User: What is the target, and where does the binder sit on it?

Target sequence: MKKALKSDSTSCVALLDVDNFKKINDRYGHLVGDEVLTTLTRTIQKRIRKSDKLCRYGGEEFLIYFSDTDQQSAKRILDELNASLPRRKLWSGTDQKFSVSFSSGLLDVNGETNLDTIIKACDDLLYKAKREGRARVAAFSF

Starting binder: DDARRRRRILALLFLIFDDLAERLARDGDPEEREKLEKELEEIMKEIYEAERRANGRPTRRTERLYRLFYRRRR

Expert: The target is a GGDEF domain-containing protein from Alteromonas. The site spans strands, a neighbouring helix and loops, where a helical, 74-residue minibinder lies against it. All structures and binding outcomes here are computed predictions, not measurements.

User: What does the binder substitution Glu31→Gly do?

Expert: Glu31, in the second helix, has no steady target contact. Predicted binding is about the same, and glycine makes no contact either. The starting design stays, since only improvements are carried forward.

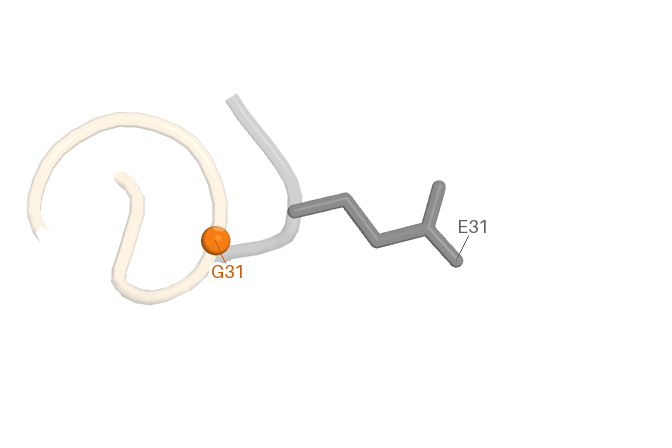
Glu31→Gly, with the old residue gray and the new one orange; target residues, otherwise blue, are too distant to appear. Each close-up shows one of several predicted models, with close polar atoms joined by dashes; the text follows the consensus of the predictions, so the two can differ.

User: And Glu42→Tyr?

Expert: Glu42, in the second helix, grazes target Lys3. The complex is predicted to be about as stable, although tyrosine rests against that lysine and hydrogen-bonds to its backbone.

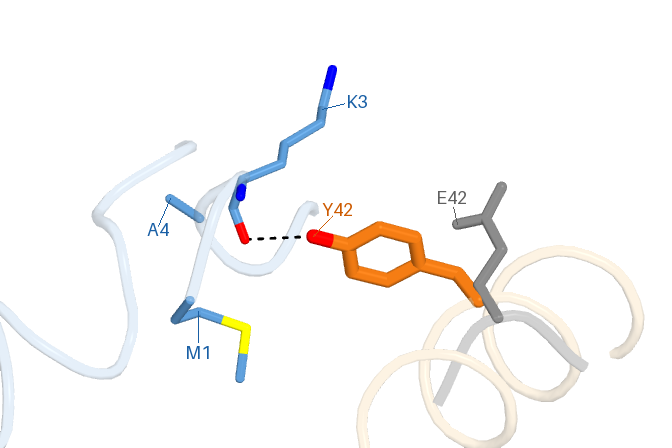
Glu42→Tyr beside target Met1, Lys3 and Ala4.

User: What about Ile16→Lys?

Expert: Ile16, in the first helix, lies against target Tyr65 and Leu115. The mutant is predicted to bind far worse and cannot be placed reliably. Burying a charge between these side chains is probably costly.

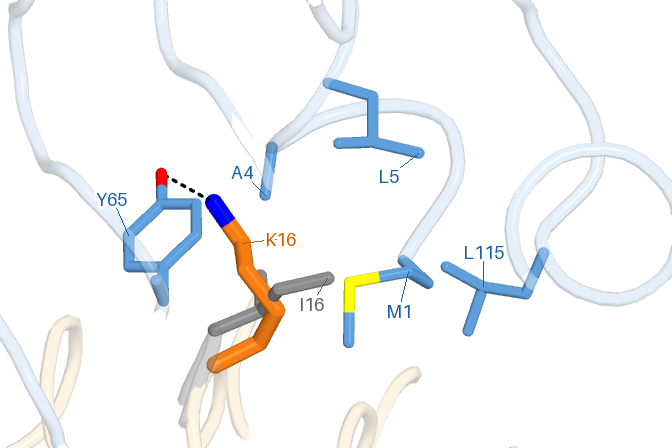
Ile16→Lys among target Leu5, Tyr65 and Leu115.

User: Leu15→Asn together with Glu46→Tyr?

Expert: The first helix's Leu15 touches target Lys53, Cys55, Leu63 and Tyr65, while the second's Glu46 touches target Met1. The pair is predicted to destabilize the complex greatly, leaving its arrangement uncertain. Lost hydrophobic packing is a plausible cause, but neither substitution is isolated.

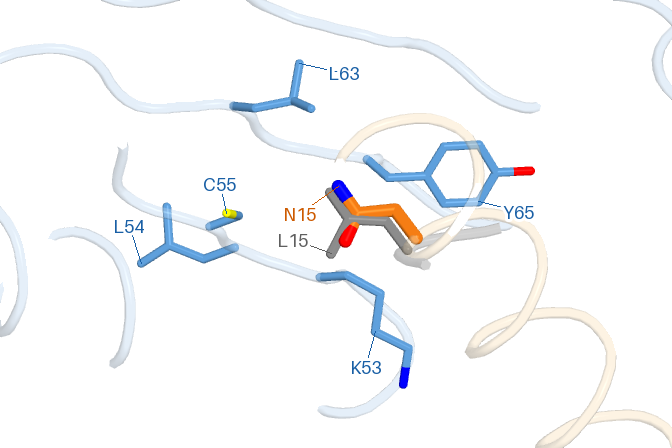
Leu15→Asn, overlaid on the earlier pose, with target Lys53, Cys55, Leu63 and Tyr65.

User: How does Arg4→His fare?

Expert: Arg4, early in the first helix, brushes target Glu61. Predicted binding holds level. Histidine hydrogen-bonds to that glutamate, perhaps trading one modest polar interaction for another.

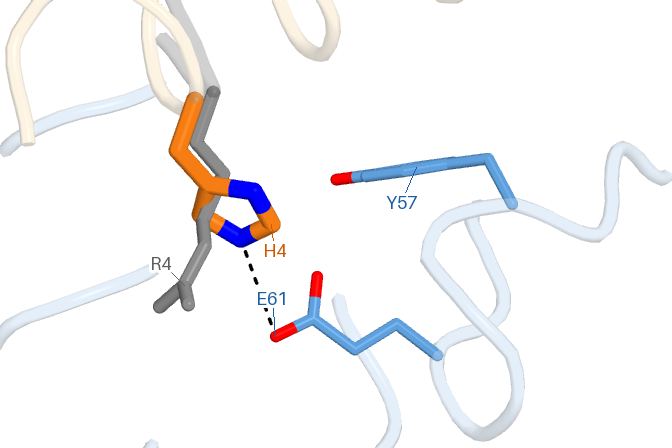
Arg4→His near target Tyr57 and Glu61.

User: Ala11→Leu with Leu36→Tyr?

Expert: Ala11, in the first helix, just reaches target Cys55 and Leu63; Leu36, in the second, has no lasting contact. Predicted stability hardly moves. Leu11 meets target Cys55 and Tyr57, and Tyr36 stays unengaged. Binder Arg4 gains target Tyr57 while binder Leu12 loses target Leu63, so the changes may cancel.

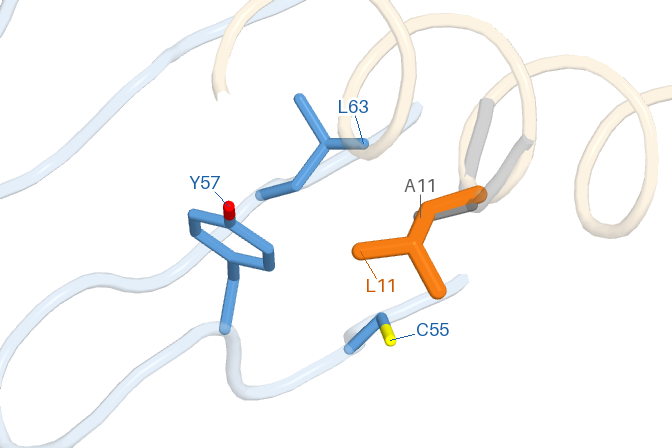
Ala11→Leu beside target Cys55, Tyr57 and Leu63.

User: What happens with Leu13→Lys?

Expert: Leu13, in the first helix, leans on target Leu115. The mutant is predicted to bind similarly. Lysine keeps the contact, probably using its hydrocarbon stem while its charge stays in water.

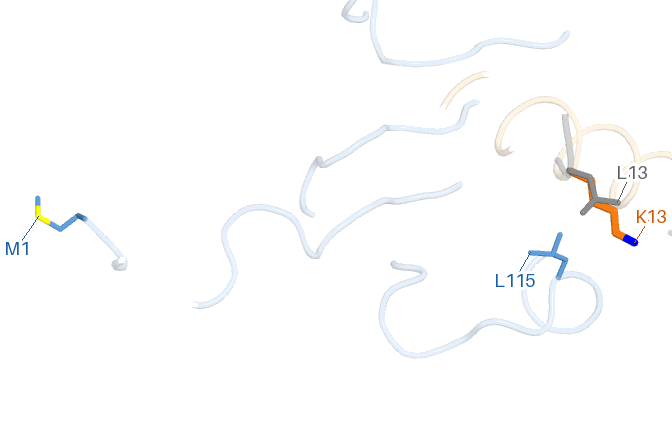
Leu13→Lys near target Met1 and Leu115.

User: And Leu12→Met?

Expert: Leu12, in the first helix, nestles among target Val13, Leu63, Leu115 and Ile119. Methionine is predicted to destabilize the complex, and no dependable placement emerges. This hydrophobic patch may prefer branched leucine to a longer, more flexible chain.

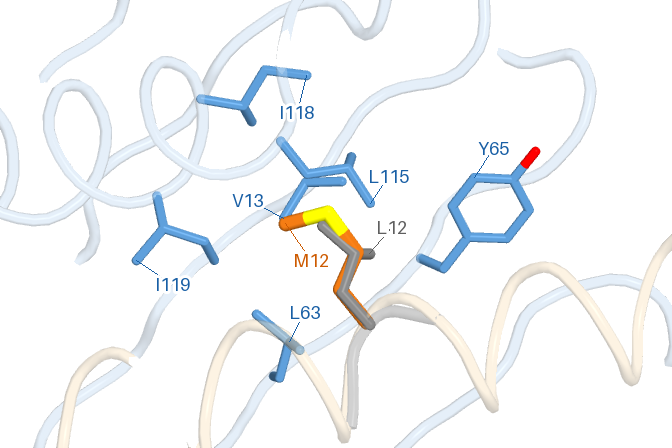
Leu12→Met among target Val13, Leu63, Leu115 and Ile119.

User: What about Asp19→Asn?

Expert: Asp19, in the first helix, touches target Tyr65 and hydrogen-bonds to target Ser67. This mutant is predicted to bind better and becomes the best design so far. Asparagine keeps both contacts, adding packing against target Lys53 and a hydrogen bond to target Ser51's backbone. Its amide can donate hydrogen bonds, unlike aspartate's carboxylate, which likely helps.

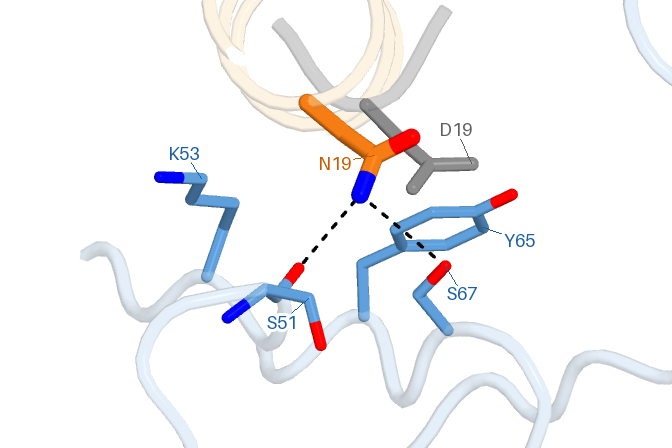
Asp19→Asn with target Ser51, Lys53, Tyr65 and Ser67.

User: Ile9→His with Glu39→His?

Expert: Ile9, in the first helix, contacts target Asp116 and Ile119; Glu39, in the second, skims target Ser7. The pair is predicted to bind worse. His9 touches target Leu115 and hydrogen-bonds to target Asp116, while His39 rests on target Ser7. Losing the hydrophobic contact with target Ile119 may matter, though either substitution could be responsible.

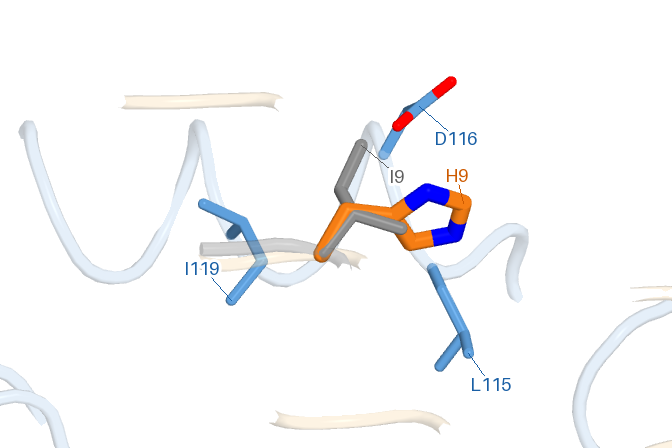
Ile9→His beside target Leu115, Asp116 and Ile119.

User: Asn19→Gln plus Glu39→Ala?

Expert: Asn19 engages target Ser51, Lys53, Tyr65 and Ser67, while Glu39 scarcely reaches target Ser7. Together the substitutions are predicted to destabilize the complex, with no trustworthy geometry. Glutamine may be too long for asparagine's hydrogen bonds, but its effect is not isolated.

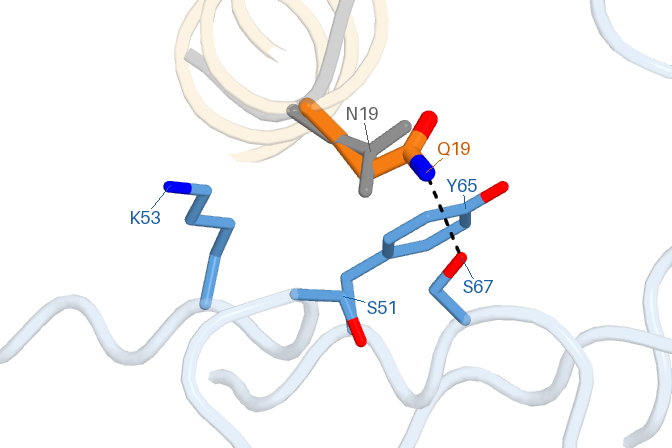
Asn19→Gln with target Ser51, Lys53, Tyr65 and Ser67.

User: How about Arg8→Ile with Leu15→Ala?

Expert: Arg8, in the first helix, touches target Tyr57 and Ile119, hydrogen-bonds to that tyrosine, and forms salt bridges with target Glu61 and Asp123. Binder Leu15 covers target Lys53, Leu54, Cys55, Leu63 and Tyr65. Predicted binding is essentially unchanged, so the pair is not kept.

Ile8 meets the target's Leu15, Tyr57 and Ile119, while Ala15 retains only target Lys53 and Tyr65. Binder Arg4, Arg7 and Leu12 gain contacts with target Asp123, Tyr57 and Tyr65, respectively. Gains may offset losses.

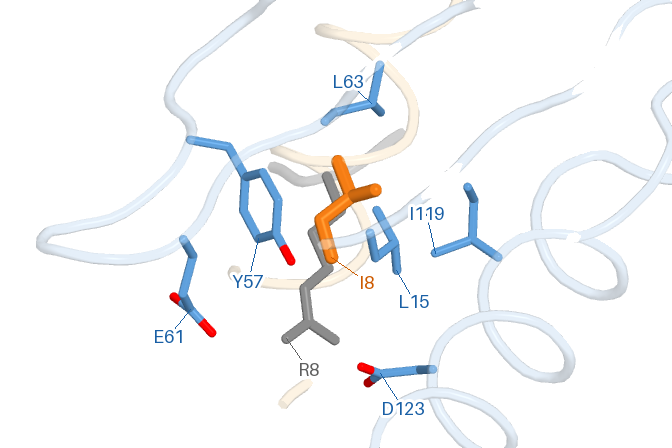
Arg8→Ile among target Leu15, Tyr57, Glu61, Leu63, Ile119 and Asp123.

User: And Glu42→Asp?

Expert: Glu42 now forms a salt bridge with target Lys3. The substitution is predicted to be neutral. The shorter aspartate loses the contact, suggesting that this bridge contributes little.

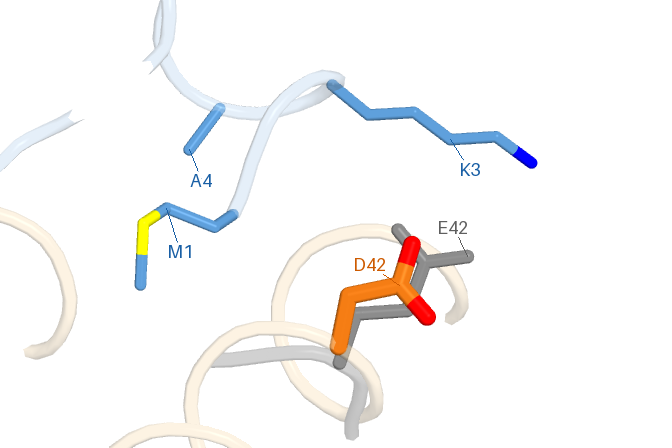
Glu42→Asp near target Met1, Lys3 and Ala4.

User: What does Arg8→Ile do alone?

Expert: Arg8 still contacts target Tyr57, Glu61, Ile119 and Asp123. Isoleucine is predicted to stabilize the complex and joins Asn19 in the best design so far. It fits against the target's Leu15, Tyr57 and Ile119. Binder Arg4 picks up the salt bridge to target Asp123, though binder Leu12 loses target Ile119. A compact hydrophobic side chain apparently suits this patch better than arginine.

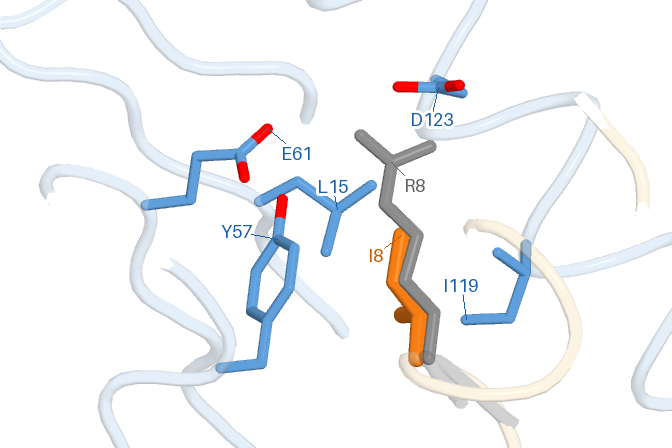
Arg8→Ile with target Leu15, Tyr57, Glu61, Ile119 and Asp123.

User: Glu32→Arg?

Expert: Glu32, in the second helix, has no regular partner on the target. Reversing its charge leaves predicted binding much the same, and arginine finds no partner either.

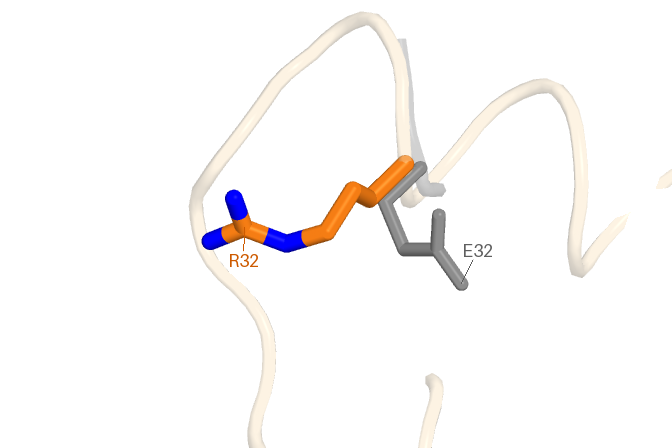
Glu32→Arg, with no target residue near enough to draw.

User: What about Arg5→His with Ile43→Tyr?

Expert: Arg5, in the first helix, touches target Asp116, Ile119 and Lys120, forming a salt bridge with the aspartate. Ile43, in the second, touches target Met1. The mutant is predicted to bind better, and both substitutions carry forward.

His5 hydrogen-bonds to target Asp116 and still touches target Ile119, while Tyr43 lies against target Lys3. Binder Leu12 regains target Ile119, and binder Lys35 and Glu42 form salt bridges with target Asp8 and Lys3, respectively. Both helices may sit more snugly, but neither substitution can take sole credit.

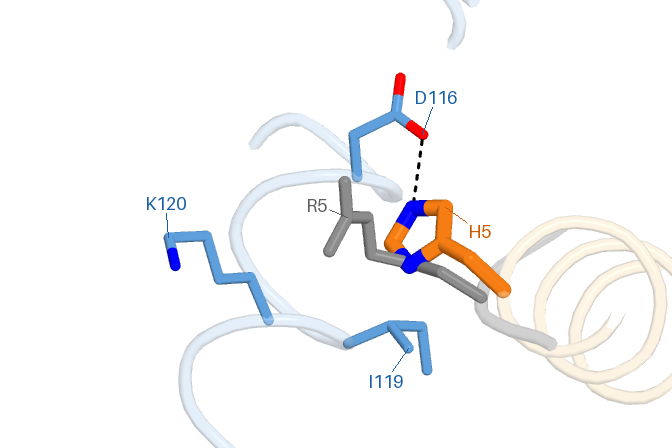
Arg5→His beside target Asp116, Ile119 and Lys120.

User: And Leu15→Ala alone?

Expert: Binder Leu15 spans target Lys53, Leu54, Cys55, Leu63 and Tyr65. Alanine is predicted to destabilize the complex. It reaches only target Lys53, although binder Leu12 gains target Leu115. It probably leaves the strand surface poorly covered, a cost that may have masked Ile8's benefit when the two came together.

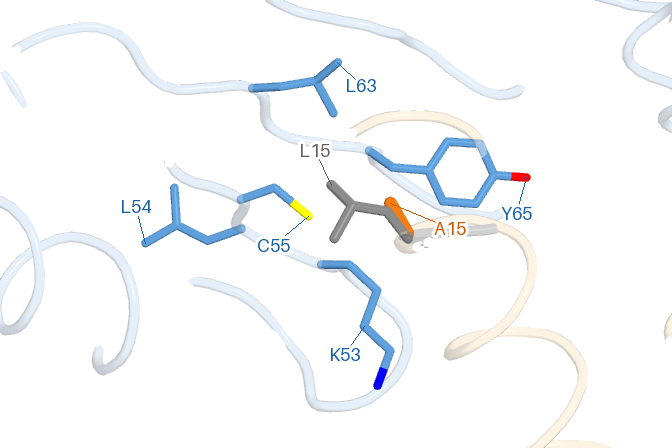
Leu15→Ala over target Lys53, Leu54, Cys55, Leu63 and Tyr65.

User: How does Glu22→Asp fare?

Expert: Glu22, in the first helix, touches target Lys50 and forms a salt bridge with target Lys53. Predicted stability stays level. Aspartate keeps only the bridge, and binder Leu15 gains target Ile64. Either acid seems adequate.

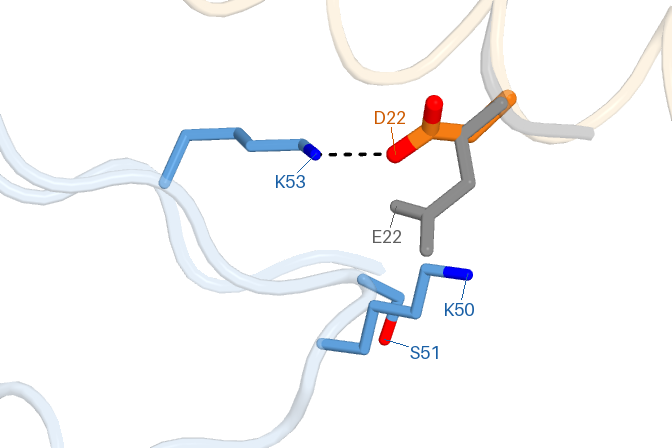
Glu22→Asp near target Lys50, Ser51 and Lys53.

User: Lys35→Ala?

Expert: Lys35, in the second helix, pairs with target Asp8. The mutant is predicted to bind about equally well. Alanine loses that salt bridge, which is probably dispensable.

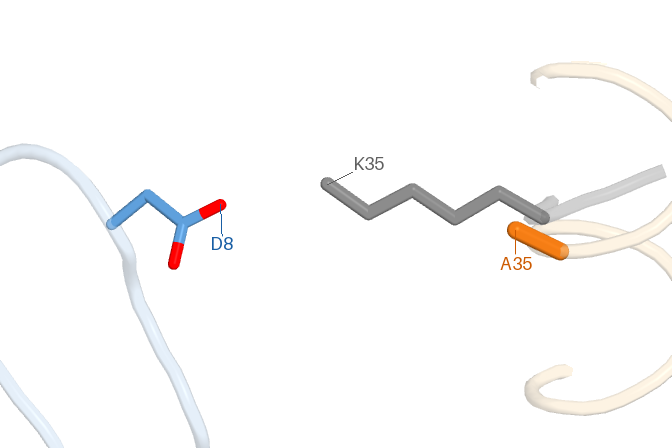
Lys35→Ala near target Asp8.

User: Which design is best overall?

Expert: It carries Arg5→His, Arg8→Ile, Asp19→Asn and Ile43→Tyr. It is predicted to bind far better than the start, with a confidently modelled interface.

Final binder: DDARHRRIILALLFLIFDNLAERLARDGDPEEREKLEKELEEYMKEIYEAERRANGRPTRRTERLYRLFYRRRR

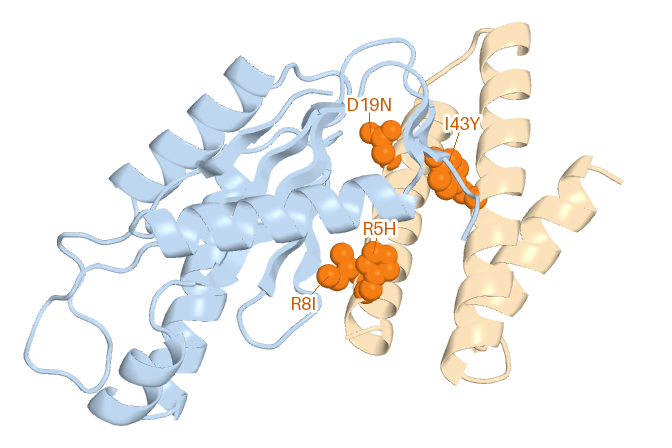
The final complex, with the target pale blue, the binder pale orange and the substituted side chains as orange spheres.

User: What does this target want from a binder?

Expert: The predictions favor a hydrophobic face on the binder's first helix. Ile8 sits against target Leu15, Tyr57 and Ile119, and Leu12 against target Val13, Leu63 and Ile119. Binder Leu15 covers the strands, binder Ile16 meets target Tyr65, and binder Ile9 is probably worth keeping too.

Beside that face, they favor asparagine at binder position 19, hydrogen-bonding to target Ser51 and Ser67, and binder His5 and Tyr43 as a pair. Binder positions 4, 13, 22, 31, 32, 35 and 42 tolerate the substitutions tried.

In the binder, the predictions disfavor lysine at 16, alanine at 15 and methionine at 12. Histidine at 9, asparagine at 15 and glutamine at 19 are also suspect, though each appears only alongside another substitution.